Nanobody substitutions at the surface of a Burkholderiaceae NUDIX hydrolase

The binder, a nanobody, covers a helical surface near the C-terminus of a Burkholderiaceae NUDIX hydrolase, along with a short stretch of neighbouring strand.

Target sequence: MKERATVLCQRGDRILLVARPRARWVLPGGKPRRGETLRDAARRELTEETGIVCRAVRPLFQFAGGNKQHHVFVADIEASAIARPAQEIARCAWFDRQAIASIDCSRPTPFIVRRALKVLDDERYVMAYMEAMLLQAAA

Starting nanobody: QVQLVESGGGLVQPRGSLRLSCAASGFTGKILMMSWYRQAPGKEREMVSTIMSGSGRINYSDSVKGRFTISRDNAKNTVYLHMNSLKPEDTAVYYCNAYTRSGNPWGQGTQVTVSS

Computed backbone of the complex, before any changes:
Amino acid sequence: MKERATVLCQRGDRILLVARPRARWVLPGGKPRRGETLRDAARRELTEETGIVCRAVRPLFQFAGGNKQHHVFVADIEASAIARPAQEIARCAWFDRQAIASIDCSRPTPFIVRRALKVLDDERYVMAYMEAMLLQAAA
Amino acid sequence: QVQLVESGGGLVQPRGSLRLSCAASGFTGKILMMSWYRQAPGKEREMVSTIMSGSGRINYSDSVKGRFTISRDNAKNTVYLHMNSLKPEDTAVYYCNAYTRSGNPWGQGTQVTVSS
């Protein structure tokens, strides 16, 4: 099974997808080069495909789909980041999370996006809960 | 009925090691994060380490970073705290804590004593 670094970028409620000419939408990403970690591949592929230089990436989970093992990362990007197609990518676009199910995506892409968003929503909830508890204790 | 049960505490010499366990049971909803806290006599309870259930994201307090390791058993609702290079300052009751959308229950604690 081929290894793939797969990158989720959010800007508000929108998710970055890319597409090669005449191809379905996918998350940014690609296979690691020889000797490259999957984390480094995630950063490199994001920049090569979209021009975005993220502050960091961190792993979320692995997902088996389409004869690939997806190593899914979330990218920490500037709110003002601009995606421009580069290398073999013809299109970049930001899609509302609600629209992902109706977009012509590769088969695993909607499932990876849904799981990633659930993981991130749960993390935000816990962090907000912890912050509220610390403020309450400080009063 | 939600339960968090800590185990593995005890008396240990300085620079020794211990492994704490926390078994979770009775949860009907998803546990979003599990954590370890500690409280030494006369001090406020403080966070030691956290682990997110979804991503596995881990945080440590500065006082234990590099010495303690949190981990989770994927087959069980159990988290561990591997404590290495123990110091007398680590003496405390260690509490397991879970975060869910319906509550934030605590265990009853396990005593760790590092002799001076």
């Amino acid at each position: 099974m081929k290894e793939r670094a797969t990158v989720l970028c959010q800007r508000g409620d929108r998710i970055l997808l890319v597409a090669r000419p005449r191809a379905r939408w996918v998350l940014p990403g690609g296979k690691p080069r020889r000797g490259e970690t999957l984390r480094d591949a995630a950063r490199r592929e994001l920049t090569e495909e979209t021009g975005i230089v993220c502050r960091a990436v961190r792993p979320l989970f692995q997902f088996a789909g389409g004869n690939k093992q997806h190593h899914v990362f979330v990218a920490d990007i500037e709110a003002s980041a601009i995606a421009r197609p580069a290398q073999e990518i013809a299109r970049c676009a930001w899609f509302d999370r609600q629209a992902i199910a109706s977009i012509d995506c590769s088969r695993p892409t909607p499932f990876i996006v849904r799981r990633a968003l659930k993981v991130l929503d749960d993390e935000r909830y816990v962090m907000a809960y912890m912050e509220a508890m610390l403020l309450q204790a400080a009063a | 009925q939600v339960q968090l049960v800590e185990s593995g505490g005890g008396l240990v010499q300085p620079r020794g090691s211990l492994r704490l366990s926390c078994a979770a049971s009775g949860f009907t909803g998803k546990i979003l994060m599990m954590s370890w806290y500690r409280q030494a006599p006369g001090k406020e309870r403080e966070m030691v380490s956290t682990i997110m259930s979804g991503s596995g994201r881990i945080n440590y307090s500065d006082s234990v970073k590099g010495r303690f390791t949190i981990s989770r058993d994927n087959a069980k609702n159990t988290v561990y705290l591997h404590m290495n290079s123990l110091k007398p300052e680590d003496t405390a009751v260690y509490y397991c804590n879970a975060y869910t959308r319906s509550g934030n229950p605590w265990g009853q604690g396990t005593q760790v004593t590092v002799s001076s």

Residues are numbered sequentially along each chain, without an antibody numbering scheme. All structures and binding outcomes here are computed predictions, not measurements.

The target's helical surface presents acidic Asp122 and Glu123, then the more hydrophobic Tyr125, Val126, Met127, Tyr129 and Met130. The strand adds Arg58 and Leu60. The binder meets them with Lys30, Leu32 and Met33 in CDR1, Met52, Ser55 and Arg57 in CDR2, and Tyr99, Arg101 and Asn104 in CDR3. Each design is made from and compared with the template, meaning the best binder so far.

Design 1. With K30R+N104K applied, predicted binding to the target is reduced. Arg30 keeps the salt bridge to target Asp122 but also lies against target Lys118, a like charge. Lys104 stays on target Tyr129 and adds a hydrogen bond. Repulsion may outweigh that bond, although neither substitution is tested alone.

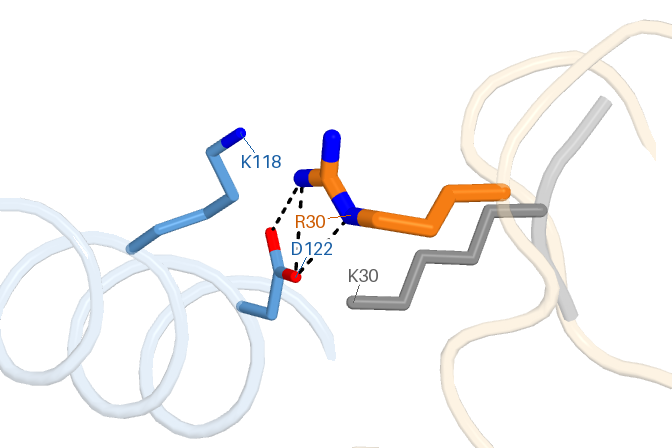
K30R beside target Lys118 and Asp122, with the old side chain gray, the new one orange and target residues blue. Here and below, any dashes link polar atoms that lie close in one sampled model; the text follows the consensus of the predictions, so the two can differ.

Design 2. With S55G+N104Y, the modelled affinity falls steeply, and the binder cannot be placed reliably. In the template, Ser55 touches target Leu60 and hydrogen-bonds to Glu123, while Asn104 rests on target Tyr129. Losing the serine hydroxyl is a plausible cause, but the bulkier tyrosine could also contribute.

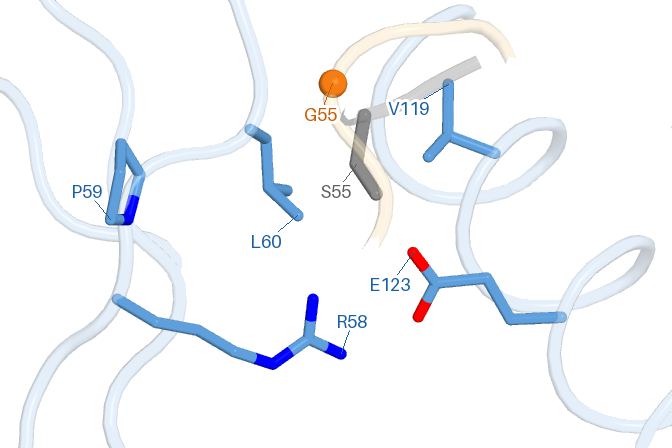
S55G, laid onto the template's pose, near target Leu60, Val119 and Glu123.

Design 3. The binder bearing R57W is expected to stick far less well than the template. Arg57 lies against target Arg58, so removing its positive charge might seem helpful. Yet the variant has no dependable binding geometry, and the old contacts do not explain the loss.

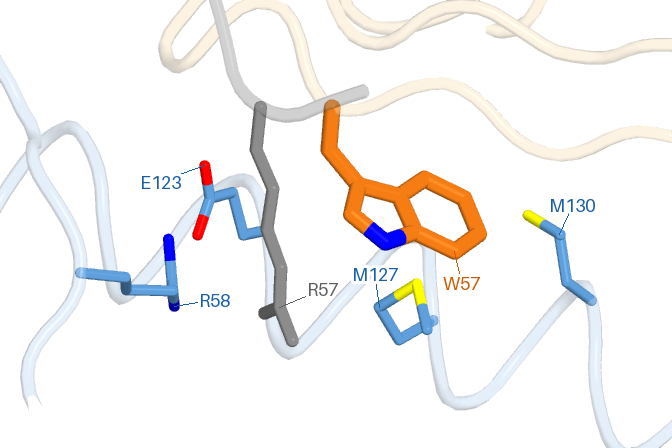
R57W with target Arg58, Glu123, Met127 and Met130.

Design 4. Introducing L32W+R57N greatly decreases the computed affinity and leaves the binding position uncertain. Leu32 fits against target Asp122, Tyr125 and Val126, where an indole ring may be too large. The shorter Asn57 may also give up the contact with target Arg58, and the two effects cannot be separated.

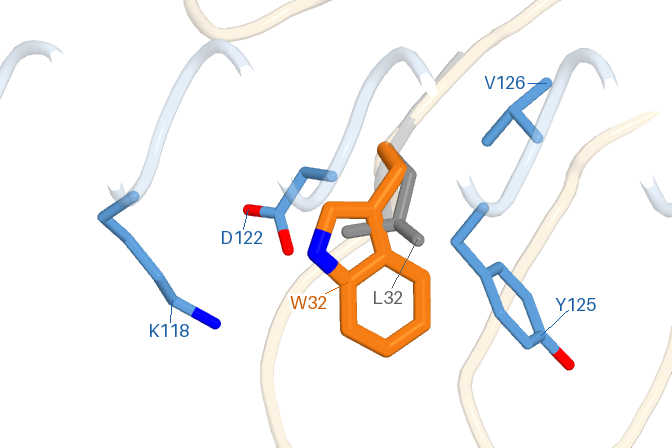
L32W, overlaid on the template's pose, near target Asp122, Tyr125 and Val126.

Design 5. The Y99I variant's affinity is estimated to be higher than the template's. Ile99 touches the same target residues as the tyrosine, Val126, Tyr129 and Met130, and binder Asn104 gains a hydrogen bond to Tyr129. A compact aliphatic side chain may fit this hydrophobic patch better and let the loop settle. This design becomes the template.

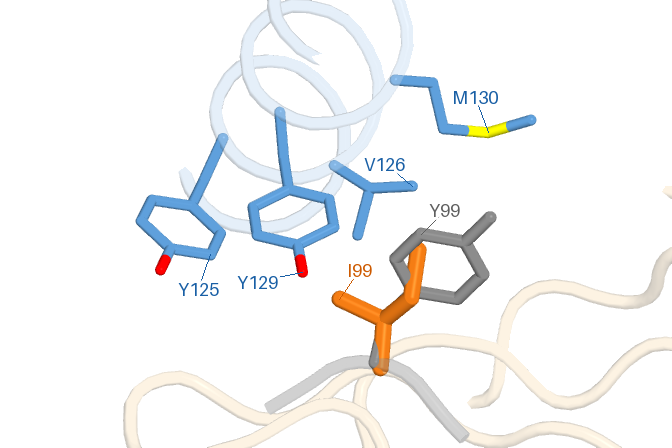
Y99I among target Tyr125, Val126, Tyr129 and Met130.

Design 6. For S53T+G103D, the predicted direction of binding is upward. Neither position makes lasting contact with the target before or after, so the contacts offer no explanation. An effect on loop shape is possible, since threonine and aspartate restrict the backbone more than the residues they replace. Both substitutions are carried forward.

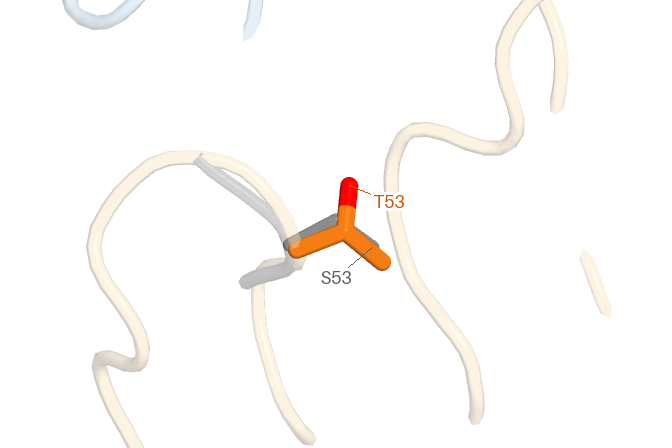
S53T, with no target residue near enough to draw.

Design 7. With R57W applied to the current template, predicted binding is roughly maintained. Trp57 keeps contact with target Arg58 without the like charge and reaches Met127. Binder Met52 also picks up target Met127, and Ser55 gains a hydrogen bond to target Arg58. These additions bring no clear benefit, so the template stays. The contrast with design 3 shows how much a substitution can depend on the rest of the binder.

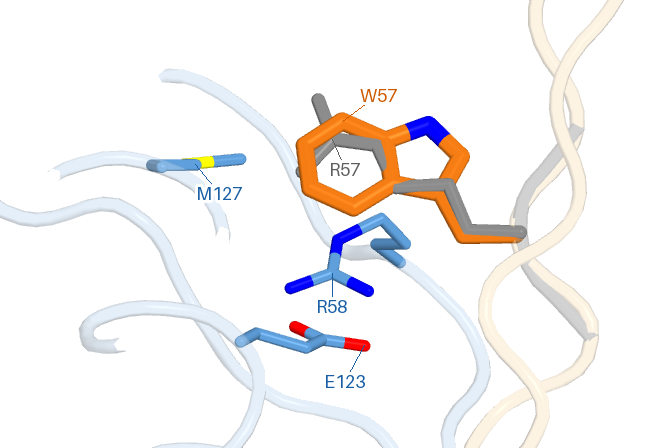
R57W next to target Arg58, Glu123 and Met127.

Design 8. With M52I+R101Y, the computed affinity drops sharply. Ile52 still touches target Glu123 and Val126, though binder Arg57 loses its contact with target Arg58. Tyr101 retains the packing and backbone hydrogen bond with target Tyr125, but trades the salt bridge to Asp122 for a hydrogen bond and packing. The lost charge pair may matter more than relief from target Lys118's like charge, though Ile52 could share the blame.

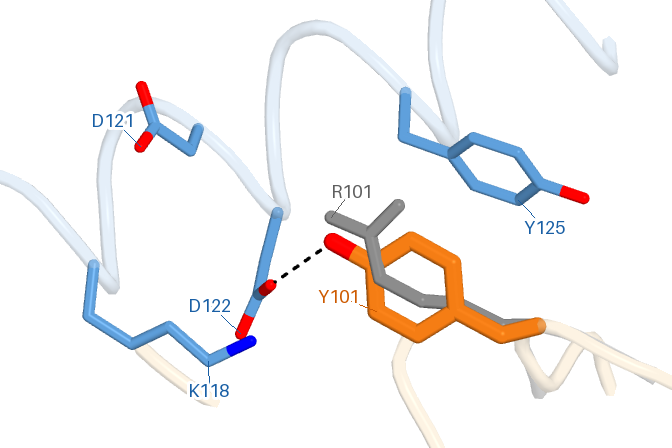
R101Y with target Lys118, Asp121, Asp122 and Tyr125.

Design 9. The binder bearing L32D is predicted to hold the target far more weakly than the template does, and no trustworthy arrangement emerges. Aspartate would remove leucine's hydrophobic contact with target Tyr125 and Val126 and put a negative charge beside Asp122. Both probably count against it.

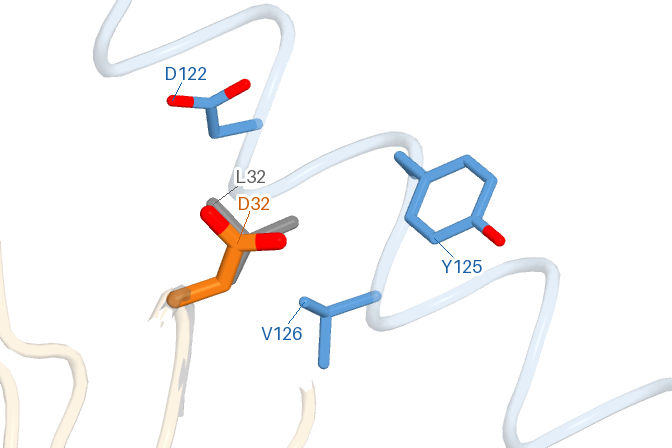
L32D, placed in the template's pose, beside target Asp122, Tyr125 and Val126.

Design 10. Introducing M52R+R101M lowers the modelled affinity severely, with the binder's placement left in doubt. Methionine cannot reproduce Arg101's salt bridge to target Asp122, and Arg52 brings a charge to where Met52 meets target Glu123 and Val126. Either could be responsible.

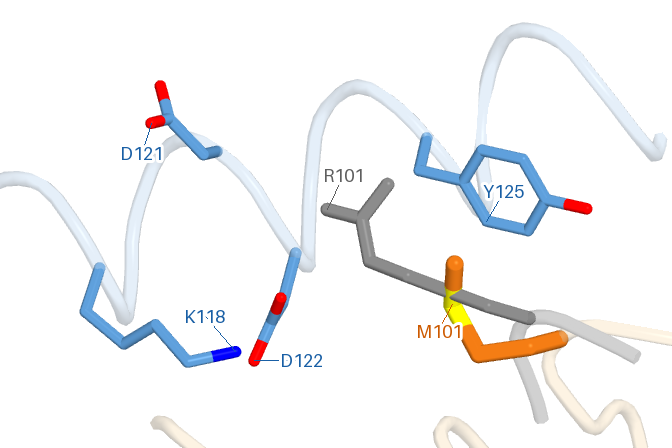
R101M near target Lys118, Asp121, Asp122 and Tyr125.

Design 11. The S55Y variant's affinity is estimated to be far below the template's. Tyr55 keeps contact with target Leu60 and reaches Val119, but the hydrogen bond to target Glu123 disappears. Extra hydrophobic contact apparently cannot replace a small, well-placed hydroxyl.

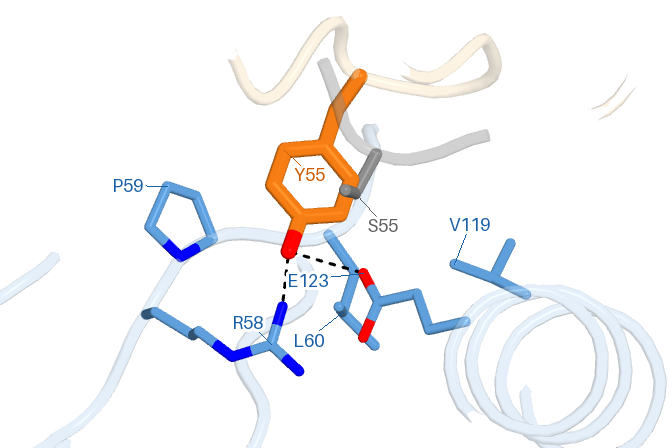
S55Y with target Leu60, Val119 and Glu123.

Design 12. For M33L+S55L, predicted binding moves steeply downward. Leu33 preserves the contacts with target Val126 and Met130. Leu55, like the tyrosine, touches target Leu60 and Val119 and forfeits the bond to Glu123. Binder Arg57 also loses target Arg58, and Ile99 loses target Val126. This fits a need for Ser55, although M33L may contribute.

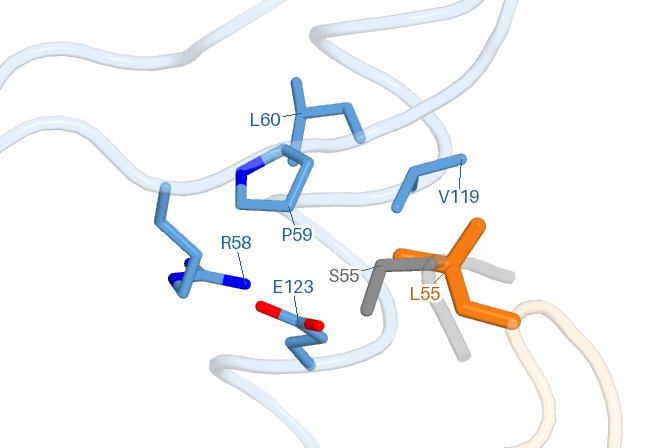
S55L beside target Leu60, Val119 and Glu123.

Design 13. With M52R applied alone, binding is expected to be greatly reduced. Where methionine sits against target Glu123 and Val126, arginine only grazes them and Met127, forming no salt bridge with the glutamate. Binder Arg57 loses target Arg58, and Ile99 loses target Met130. The position seems to need nonpolar packing despite the nearby acid.

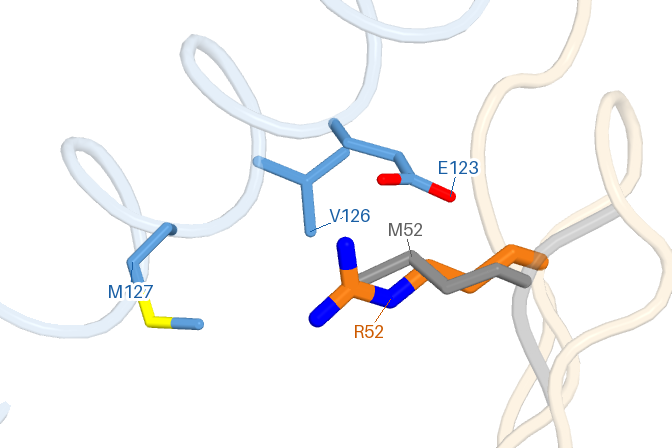
M52R near target Glu123, Val126 and Met127.

Design 14. With M52F+R57W, the predicted affinity rises. Phe52 covers target Glu123 and Val126 as methionine does, while Trp57 lies on target Arg58 and Met127 with no like charge. R57W alone is about neutral on this same template (design 7), so Phe52 makes the difference, at least alongside Trp57. Its flat ring may fill the space more snugly. Both substitutions enter the template.

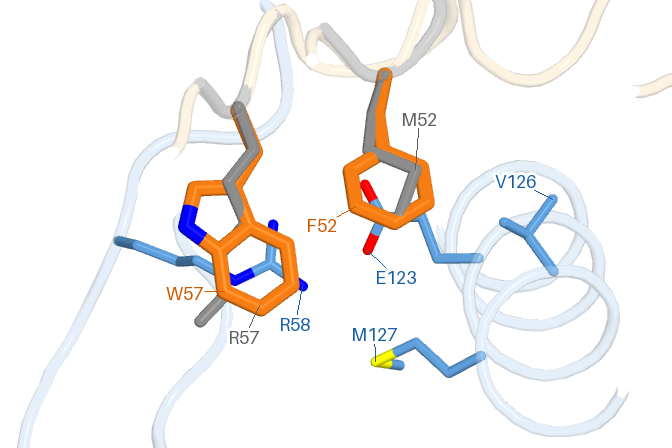
M52F+R57W with target Arg58, Glu123, Val126 and Met127.

Design 15. The binder bearing G54I is predicted to stick less well than the template. Gly54 only brushes target Leu60 and Val119, whereas Ile54 makes firm contact with Val119. That gain does not explain the decline; perhaps the loop needs glycine's backbone freedom. The substitution is not kept.

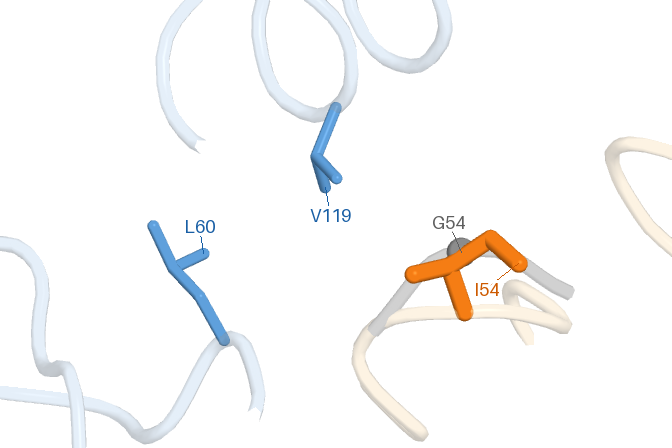
G54I beside target Leu60 and Val119.

The best overall is design 14, which carries M52F+S53T+R57W+Y99I+G103D. It is predicted to bind far better than the starting nanobody, and its interface is modelled with confidence.

Final sequence: QVQLVESGGGLVQPRGSLRLSCAASGFTGKILMMSWYRQAPGKEREMVSTIFTGSGWINYSDSVKGRFTISRDNAKNTVYLHMNSLKPEDTAVYYCNAITRSDNPWGQGTQVTVSS

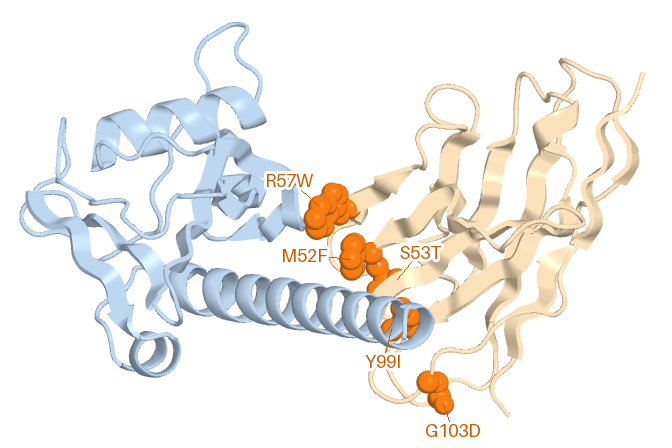
The whole final complex, with the target pale blue, the binder pale orange and side chains that differ from the start as orange spheres.

Against this target, the predictions favor a hydrophobic centre around target Val126, formed by binder Leu32, Met33, Phe52 and Ile99. Isoleucine is preferred to tyrosine at 99, and phenylalanine to methionine at 52 when Trp57 covers target Arg58 and Met127. Trp57 shows no benefit on its own. Thr53 and Asp103 are favored as a pair, without steady target contact.

Around that centre, the favored designs keep specific polar partners: positive Lys30 and Arg101 for target Asp122, the small hydroxyl of Ser55 for target Glu123, and Asn104 for target Tyr129. The predictions argue against aspartate at 32, arginine at 52, isoleucine at 54 and bulky replacements for Ser55. On the weaker evidence of paired substitutions, they also disfavor tryptophan at 32 and loss of the charge at 101.